Target, eukaryotic transcription elongation factor 1 homolog: MGKRKSKRKAPTKAKAVMPLDTQFNCPFCNHERVCEVKMDREKNVGYISCRVCSEDFQTNINYLSEPIDVYSDWVDACEQANNA

Starting antibody Fv: VH: QVQLQQSDAELVKPGASVKISCKASGYAFLLLKVHWVKQKPEQGLEWIGYIIPYYGETKYNEKFKGKATLTADKSSSTAYMQLNSLTSEDSAVYFCKMLVFGYWGQGTTLTVSS VL: DIVMTQSQKFMSTSLGNRVSVTCKASQNNGNLFAWFQQKPGQSPKTLIYSATNRYSGVPDRFTGSGSGTDFTLTINNVQSEDLAEYFCQQADGGRLTFGGGTKLEIK

Folding the sequences together gives this model.
Amino acid sequence: MGKRKSKRKAPTKAKAVMPLDTQFNCPFCNHERVCEVKMDREKNVGYISCRVCSEDFQTNINYLSEPIDVYSDWVDACEQANNA
Amino acid sequence: QVQLQQSDAELVKPGASVKISCKASGYAFLLLKVHWVKQKPEQGLEWIGYIIPYYGETKYNEKFKGKATLTADKSSSTAYMQLNSLTSEDSAVYFCKMLVFGYWGQGTTLTVSS
Amino acid sequence: DIVMTQSQKFMSTSLGNRVSVTCKASQNNGNLFAWFQQKPGQSPKTLIYSATNRYSGVPDRFTGSGSGTDFTLTINNVQSEDLAEYFCQQADGGRLTFGGGTKLEIK
């Protein structure tokens, strides 16, 4: 008794949603994709650090937050610090 | 680009305290770590600690806890290092620096002499 | 803490030669590794960052290599202005650790 060979294609949904970046350009040293985000959803804190210049940042997150939101918070903090 | 300007050389007596300044400019200076480094002849470079001026967050090398106190003044973009209970072992050139690969101040020579 | 070891405290060479300065880290902690040059009476200057990348304005004759725990600064075609001390540095969790330095003399 032979079973039908399964060559199922993955559903085409969600491919219109781009993969979320977890690495970003450093706002201080301008190297590309050297800043990595880690999401600690137990503590509700996002961390980002640059593997070239070692600068880092943390910010509060919620269950809807994504890595890009942590990066955006860092960029916003840089803007605030420049204008303070 | 970051520029770091340190205060002038100091000549002080044992037991005194001294406060060395590091004035910085550049993009988002207040969010960068300002590191302090000690250099003695024959002993090389020792990391003292850092401060992030915007938050006042500090981290110290255990060897310098109690000896060094790091502070910052956000309005003047200046980081400070205070050294207490000075002895001849504290005679050195002290640098501020920013970024791992980055910018060094010109150094402040501290001489502790009776 | 990570210990950075530069086993050669002094090196002597002639103009035009190739010299290599080594630095060993006690632990592999990524590529937050840099080489600095310090001339007498001056503050250190960055030569190499991220173990292999030449800093802006540094001549091509300076080359960084290595990864993990073994790092090398190579100076090709040594020039008289290369008379200096060379330090390695690593960053780990915001802490900086420096090698003991290698003094280069030029005959």

Numbering is sequential along each chain. The site includes a target loop and strand running from R51 to D56, a helix carrying A77, C78, A81 and N82, and a loop bearing P27, F28 and H31. The first heavy-chain CDR lies against the helix and reaches the acidic target pair E55 and D56, while the third heavy-chain CDR and the light chain gather around target V52 to S54.

All structures and effects on binding here are computed from a model's assessment of the interface, and none is measured. Each variant is built on, and compared with, the best design so far, called the working design.

How does heavy-chain F101H + light-chain L32P + G93N + G94H compare with the starting Fv?

Prediction: It ranks better and becomes the working design. Light-chain H94, replacing a glycine with no stable contact, hydrogen-bonds to target D56 and the backbone of S54. Heavy-chain H101 keeps the contact with target V52 and adds C53. Light-chain P32 only grazes the residues that leucine rested on, and N93 makes no lasting contact. Heavy-chain Y27 loses target P27, and heavy-chain K33 loses its bond to target S54. The new polar bonds plausibly outweigh these losses, though no mutation is tested alone.

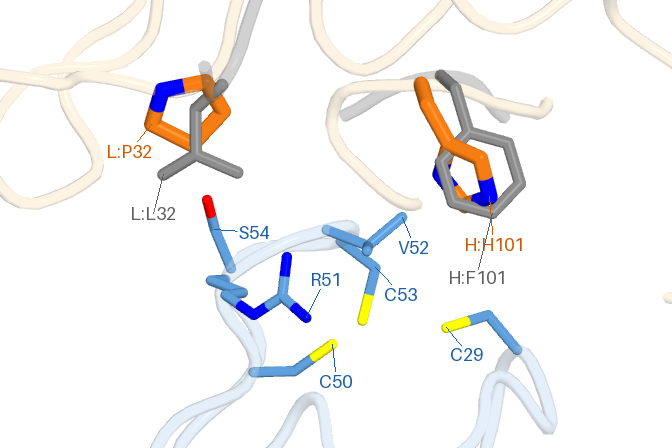
Heavy-chain F101H and light-chain L32P near target R51 to S54, with old side chains gray, new ones orange and target residues blue. Here and below, any dashes link polar atoms that lie close in one sampled model; the text goes by what most predictions agree on, which may be fewer bonds.

What does heavy-chain Y27L + L31Y + L32V do?

Prediction: The variant ranks far worse. In the working design, heavy-chain Y27 meets target C78 and N82, heavy-chain L31 covers target A77, C78 and A81, and heavy-chain L32 lies against target F28 and E55. Resizing all three may spoil the fit, but the variant cannot be placed reliably.

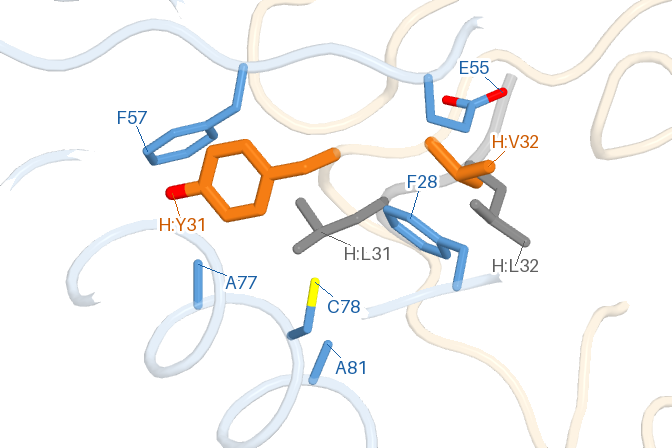
Heavy-chain L31Y + L32V with target F28, E55, C78 and A81.

How does heavy-chain G26N + K33S + light-chain Y49F + S50P fare?

Prediction: A much weaker binder is expected, with no dependable pose. Serine cannot reproduce the salt bridges from heavy-chain K33 to target E55 and D56. Phenylalanine lacks the hydroxyl of light-chain Y49, a framework residue that hydrogen-bonds to target H31. Either loss could matter, as could the two peripheral mutations.

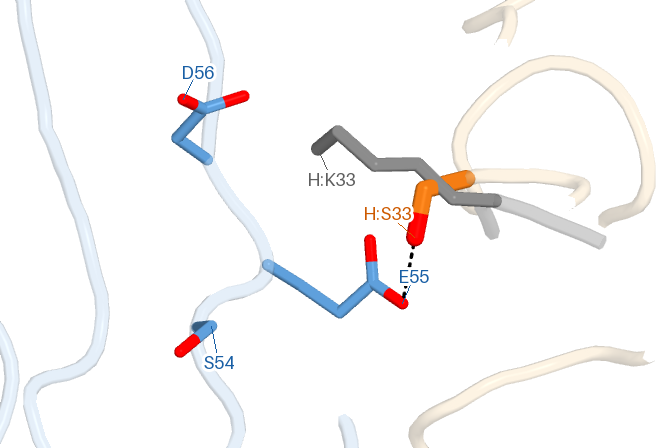
Heavy-chain K33S beside target S54, E55 and D56.

What follows from heavy-chain Y27D + A28L + Y54E?

Prediction: This set is computed to be strongly unfavorable. Heavy-chain A28 nestles against target F28 and C78, with its backbone bonded to target N82; leucine merely brushes that asparagine. Neither new acid holds on to the helix, where heavy-chain Y54 had touched target A81. Charged groups probably suit this largely nonpolar patch poorly.

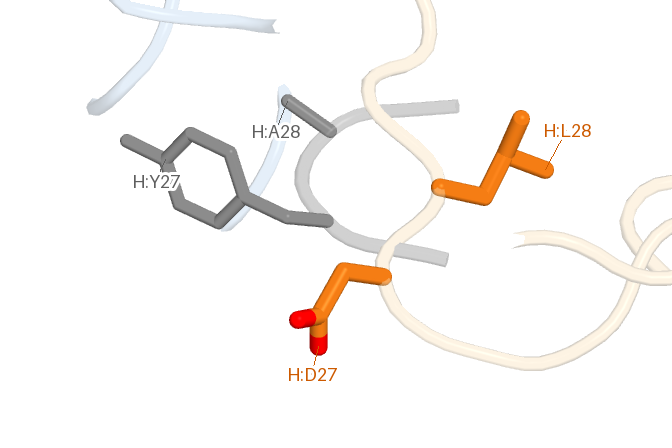
Heavy-chain Y27D + A28L, with the old binder laid onto the new pose.

Where does heavy-chain L31N + L32F + L99I rank?

Prediction: It ranks far worse. The mutations put a polar amide at a nonpolar helix contact, enlarge the side chain beside target F28, and reshape the leucine lying against target C53 and E55. The pose is too uncertain to show which matters.

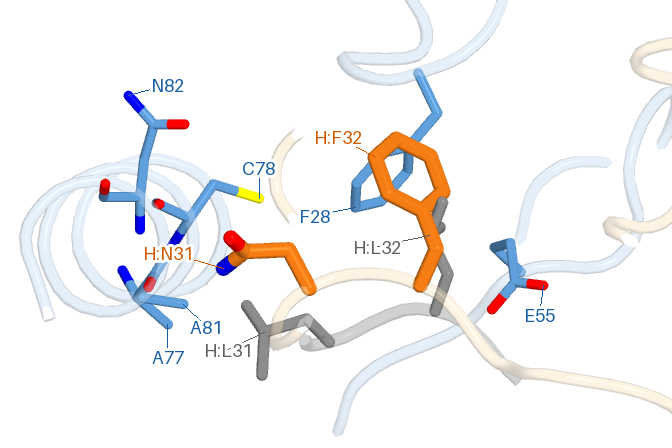
Heavy-chain L31N + L32F laid onto the earlier pose, near target F28, E55 and C78.

What is the effect of heavy-chain A28F + L31F + Y54R + light-chain Y49L?

Prediction: Binding is expected to be much weaker. Two new rings may crowd the surface around target C78, and light-chain L49 has no side-chain group to bond with target H31. Without a trustworthy pose, both explanations are inferences.

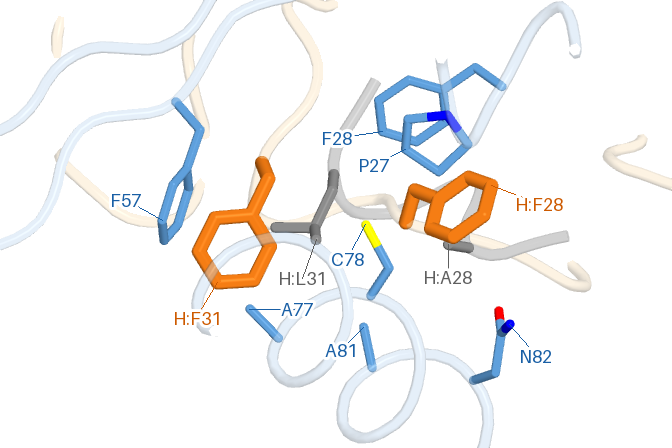
Heavy-chain A28F + L31F with target F28, C78, A81 and N82.

How does heavy-chain Y27I + L31V + Y54R + light-chain Y49F compare?

Prediction: It ranks far worse. Heavy-chain I27 and R54 only skim the helix, and heavy-chain V31 trades the helix for target F28, which heavy-chain L99 also reaches. Light-chain F49 still rests on target H31 and V52 but loses the hydrogen bond. Poorer coverage of the helix is a likely contributor.

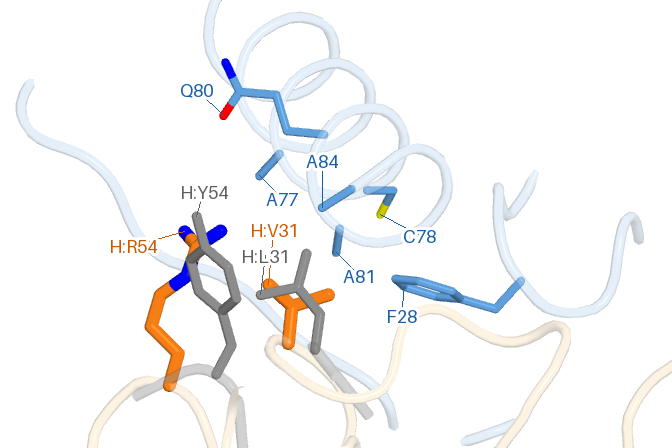
Heavy-chain L31V + Y54R with target F28, A77, C78 and A81.

What happens with heavy-chain Y27I + L30I + L32T + light-chain S50T?

Prediction: The computed effect is strongly unfavorable. Heavy-chain T32 keeps the leucine's partners, while heavy-chain I30 and light-chain T50 settle against target A81 and V52, respectively. However, heavy-chain positions 27 and 28 both lose target C78, the backbone bond to target N82 disappears, and heavy-chain K33 loses its packing against target E55. Gains at the rim apparently cannot cover these losses.

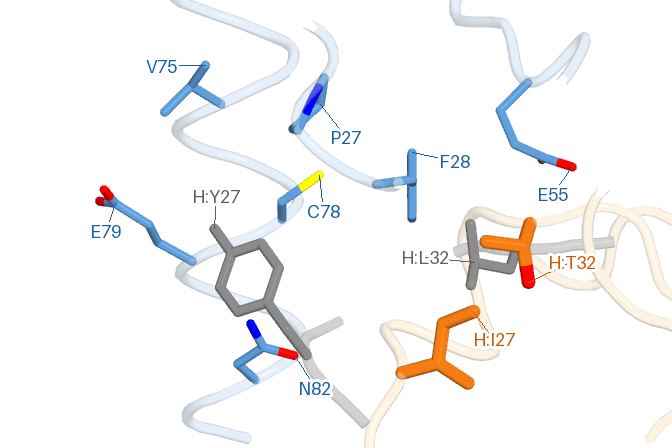
Heavy-chain Y27I + L32T with target F28, E55, C78 and N82.

What about heavy-chain Y27W + Y54I + light-chain Y49V?

Prediction: This variant ranks far worse. Heavy-chain W27 meets target F28 instead of C78 and N82, heavy-chain I54 has no stable partner, and light-chain V49 keeps target V52 but loses H31. Heavy-chain L99 also gains target F28, suggesting that contact there cannot replace what is lost.

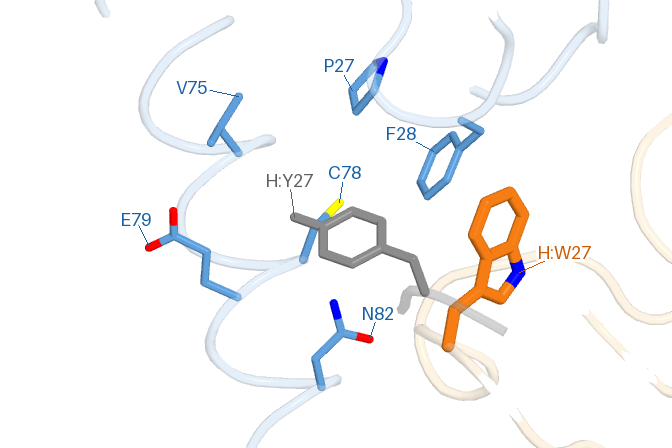
Heavy-chain Y27W with target F28, C78 and N82.

How does heavy-chain Y54L + V100A + light-chain Y49S fare?

Prediction: It ranks worse. Heavy-chain V100 has a backbone-to-backbone hydrogen bond with target C53; alanine touches target F28, C53 and E55 but lacks that bond. Light-chain S49 loses target H31, heavy-chain L54 scarcely reaches target A81, and heavy-chain L99 comes away from target C53 and E55. Added packing by heavy-chain Y27 and light-chain H94 seems insufficient to compensate.

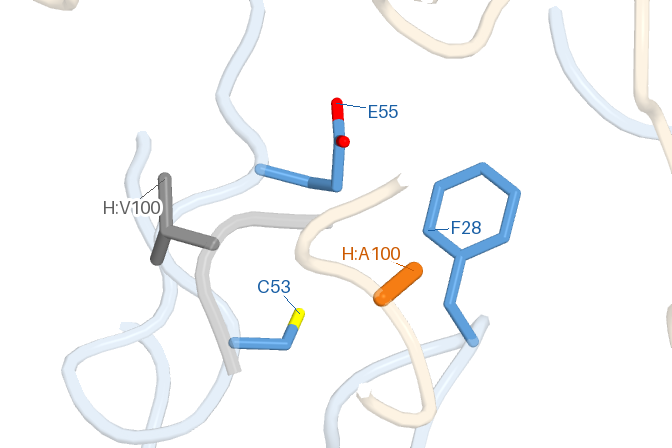
Heavy-chain V100A near target F28, C53 and E55, with the old binder laid onto the new pose.

What does heavy-chain L31H + Y54R + V100L do?

Prediction: It is expected to be a much weaker binder. More polar side chains replace those facing target A81, and a longer one replaces the valine beside target C53 and S54. Either change could disturb the fit, but the new contacts cannot be determined.

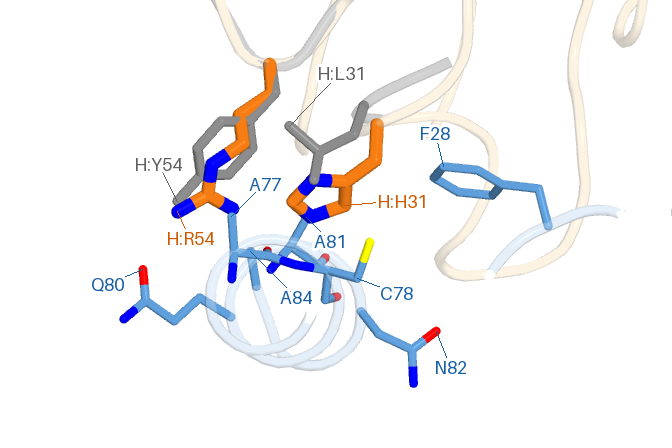
Heavy-chain L31H + Y54R laid onto the earlier pose, near target A77, C78 and A81.

Where does heavy-chain L30E + L31G + L32R rank?

Prediction: Far worse than the working design, and its placement is unresolved. Three leucines give way to two charges and a glycine, which probably strips away the nonpolar surface that covers target F28 and the helix.

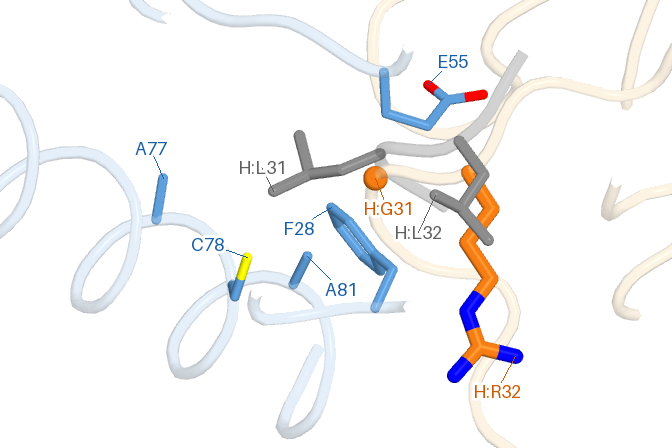
Heavy-chain L31G + L32R laid onto the earlier pose, near target F28, E55 and C78.

What is the effect of heavy-chain F29V + P53I + light-chain A91V?

Prediction: The set is computed to be favorable, and this variant becomes the working design. Neither heavy-chain position has a stable target contact before or after, and light-chain position 91 still only brushes target S54. Heavy-chain Y27 gains target F28. A subtle change in loop shape is possible, but the mutated residues' own contacts do not explain the result.

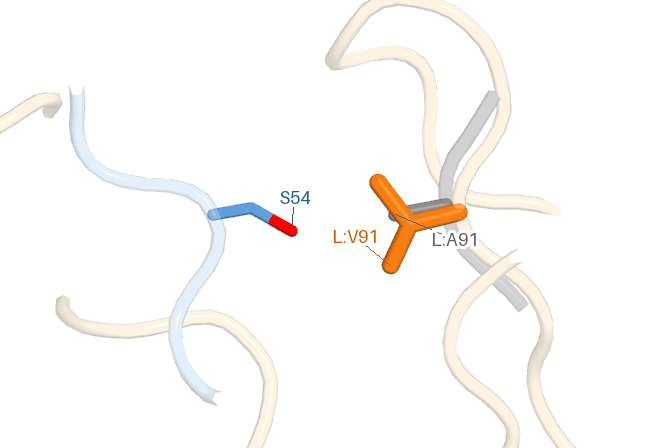
Light-chain A91V beside target S54.

How does heavy-chain Y27F + L32F + light-chain Y49L + V91T compare?

Prediction: It ranks far worse and yields no reliable pose. Both tyrosine hydroxyls are gone, including the one by target H31, and a ring replaces the leucine against target F28 and E55. Lost hydrogen bonding and crowding are both candidate causes.

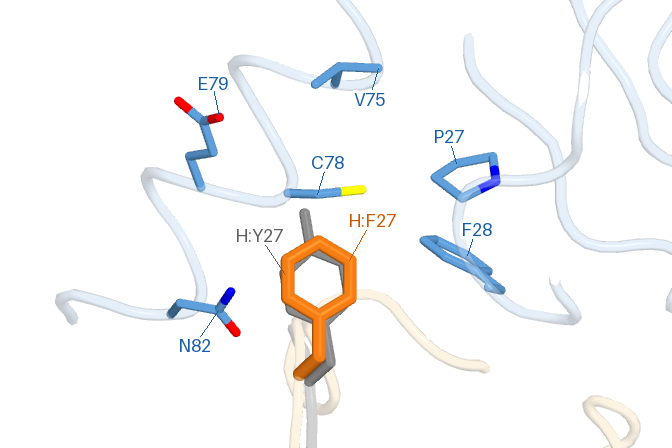
Heavy-chain Y27F with target F28, C78 and N82.

What follows from heavy-chain Y27L + L31F + H101Y?

Prediction: Much weaker binding is expected. Two helix contacts change shape, and a larger ring replaces heavy-chain H101, which now sits against target C29, V52 and C53. The modelled arrangement is too doubtful to separate these effects.

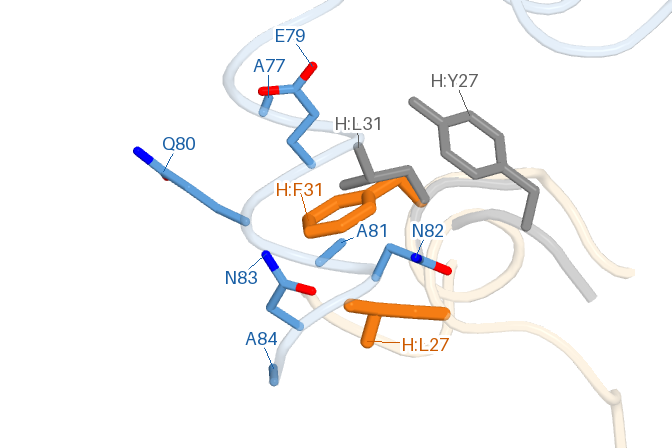
Heavy-chain Y27L + L31F laid onto the earlier pose, near target A77, A81 and N82.

What happens with heavy-chain A28W + L32D + light-chain Y49Q?

Prediction: The combination is computed to be strongly unfavorable. No credible pose emerges, but tryptophan may be too large for the alanine's niche, and aspartate would bring negative charge next to target E55.

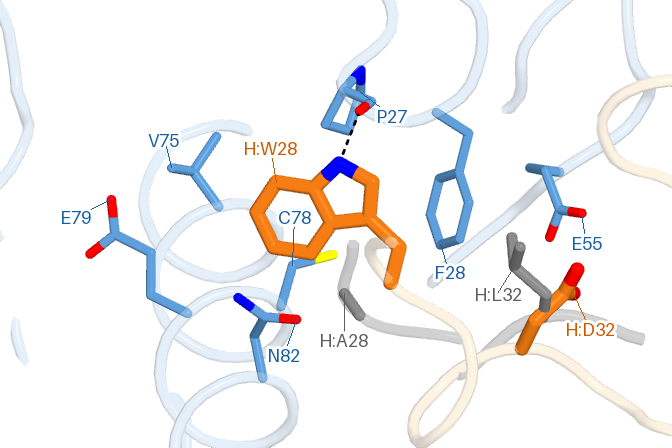
Heavy-chain A28W + L32D with target F28, E55 and C78.

How does heavy-chain Y27G + L30Y + light-chain Y49S + S50Y fare?

Prediction: It ranks far worse. Tyrosines leave two well-engaged positions and appear at two that hardly reach the target. The added rings presumably cannot stand in for the old ones, although where they would sit is uncertain.

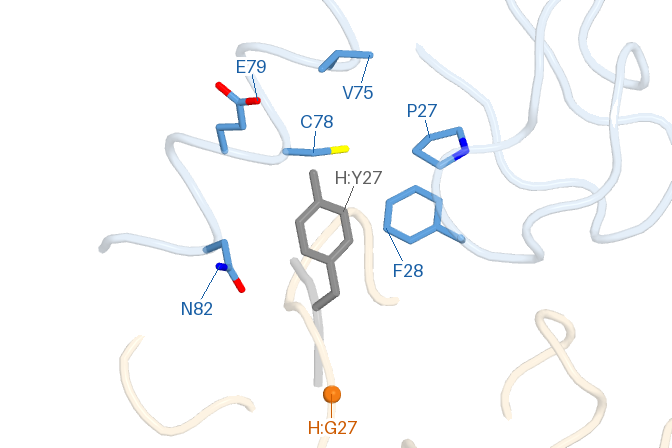
Heavy-chain Y27G laid onto the earlier pose, near target F28, C78 and N82.

What does heavy-chain A28L + Y55H + L99I do?

Prediction: A much weaker binder is expected. Heavy-chain L28 touches target F28, C78 and N82 but lacks the backbone hydrogen bond, and neighboring heavy-chain Y27 loses target F28 and C78, as if pushed aside. Heavy-chain I99 keeps only target C53, and heavy-chain H55 loses a faint contact with target F57. Extra packing by heavy-chain L31 and light-chain H94 does not appear to offset this.

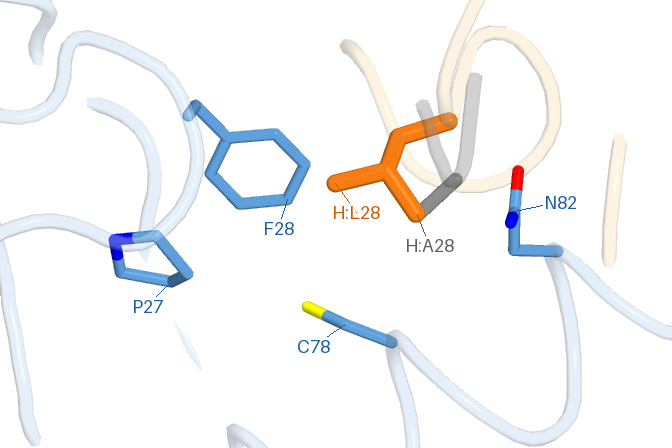
Heavy-chain A28L with target P27, F28, C78 and N82.

The best design overall carries heavy-chain F29V + P53I + F101H and light-chain L32P + A91V + G93N + G94H. It ranks far better than the start, and its interface is predicted with moderate confidence.

Final design: VH: QVQLQQSDAELVKPGASVKISCKASGYAVLLLKVHWVKQKPEQGLEWIGYIIIYYGETKYNEKFKGKATLTADKSSSTAYMQLNSLTSEDSAVYFCKMLVHGYWGQGTTLTVSS VL: DIVMTQSQKFMSTSLGNRVSVTCKASQNNGNPFAWFQQKPGQSPKTLIYSATNRYSGVPDRFTGSGSGTDFTLTINNVQSEDLAEYFCQQVDNHRLTFGGGTKLEIK

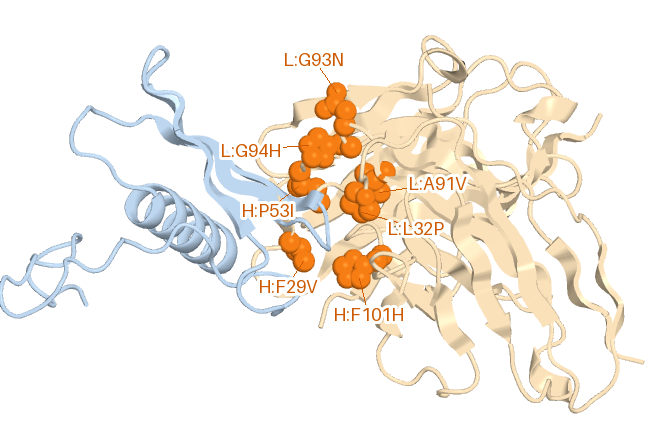
The final complex, with the target pale blue, the binder pale orange and side chains that differ from the start as orange spheres.

Against target F28 and the helix, the predictions favor a closely fitted, mostly nonpolar heavy-chain surface: aromatic Y27, small A28 with its backbone bonded to target N82, and leucines at 31 and 32. At the acidic strand, they favor positive heavy-chain K33 and hydrogen-bonding light-chain H94. Around target V52 and C53, they favor heavy-chain L99, V100 and H101, along with light-chain Y49 bonded to target H31.

The predictions argue against bulk at heavy-chain 28, charge on the nonpolar contacts, and swaps that sacrifice helix packing or hydrogen bonds, even between similar side chains. Because every mutation comes in a group, these preferences describe combinations more securely than single residues.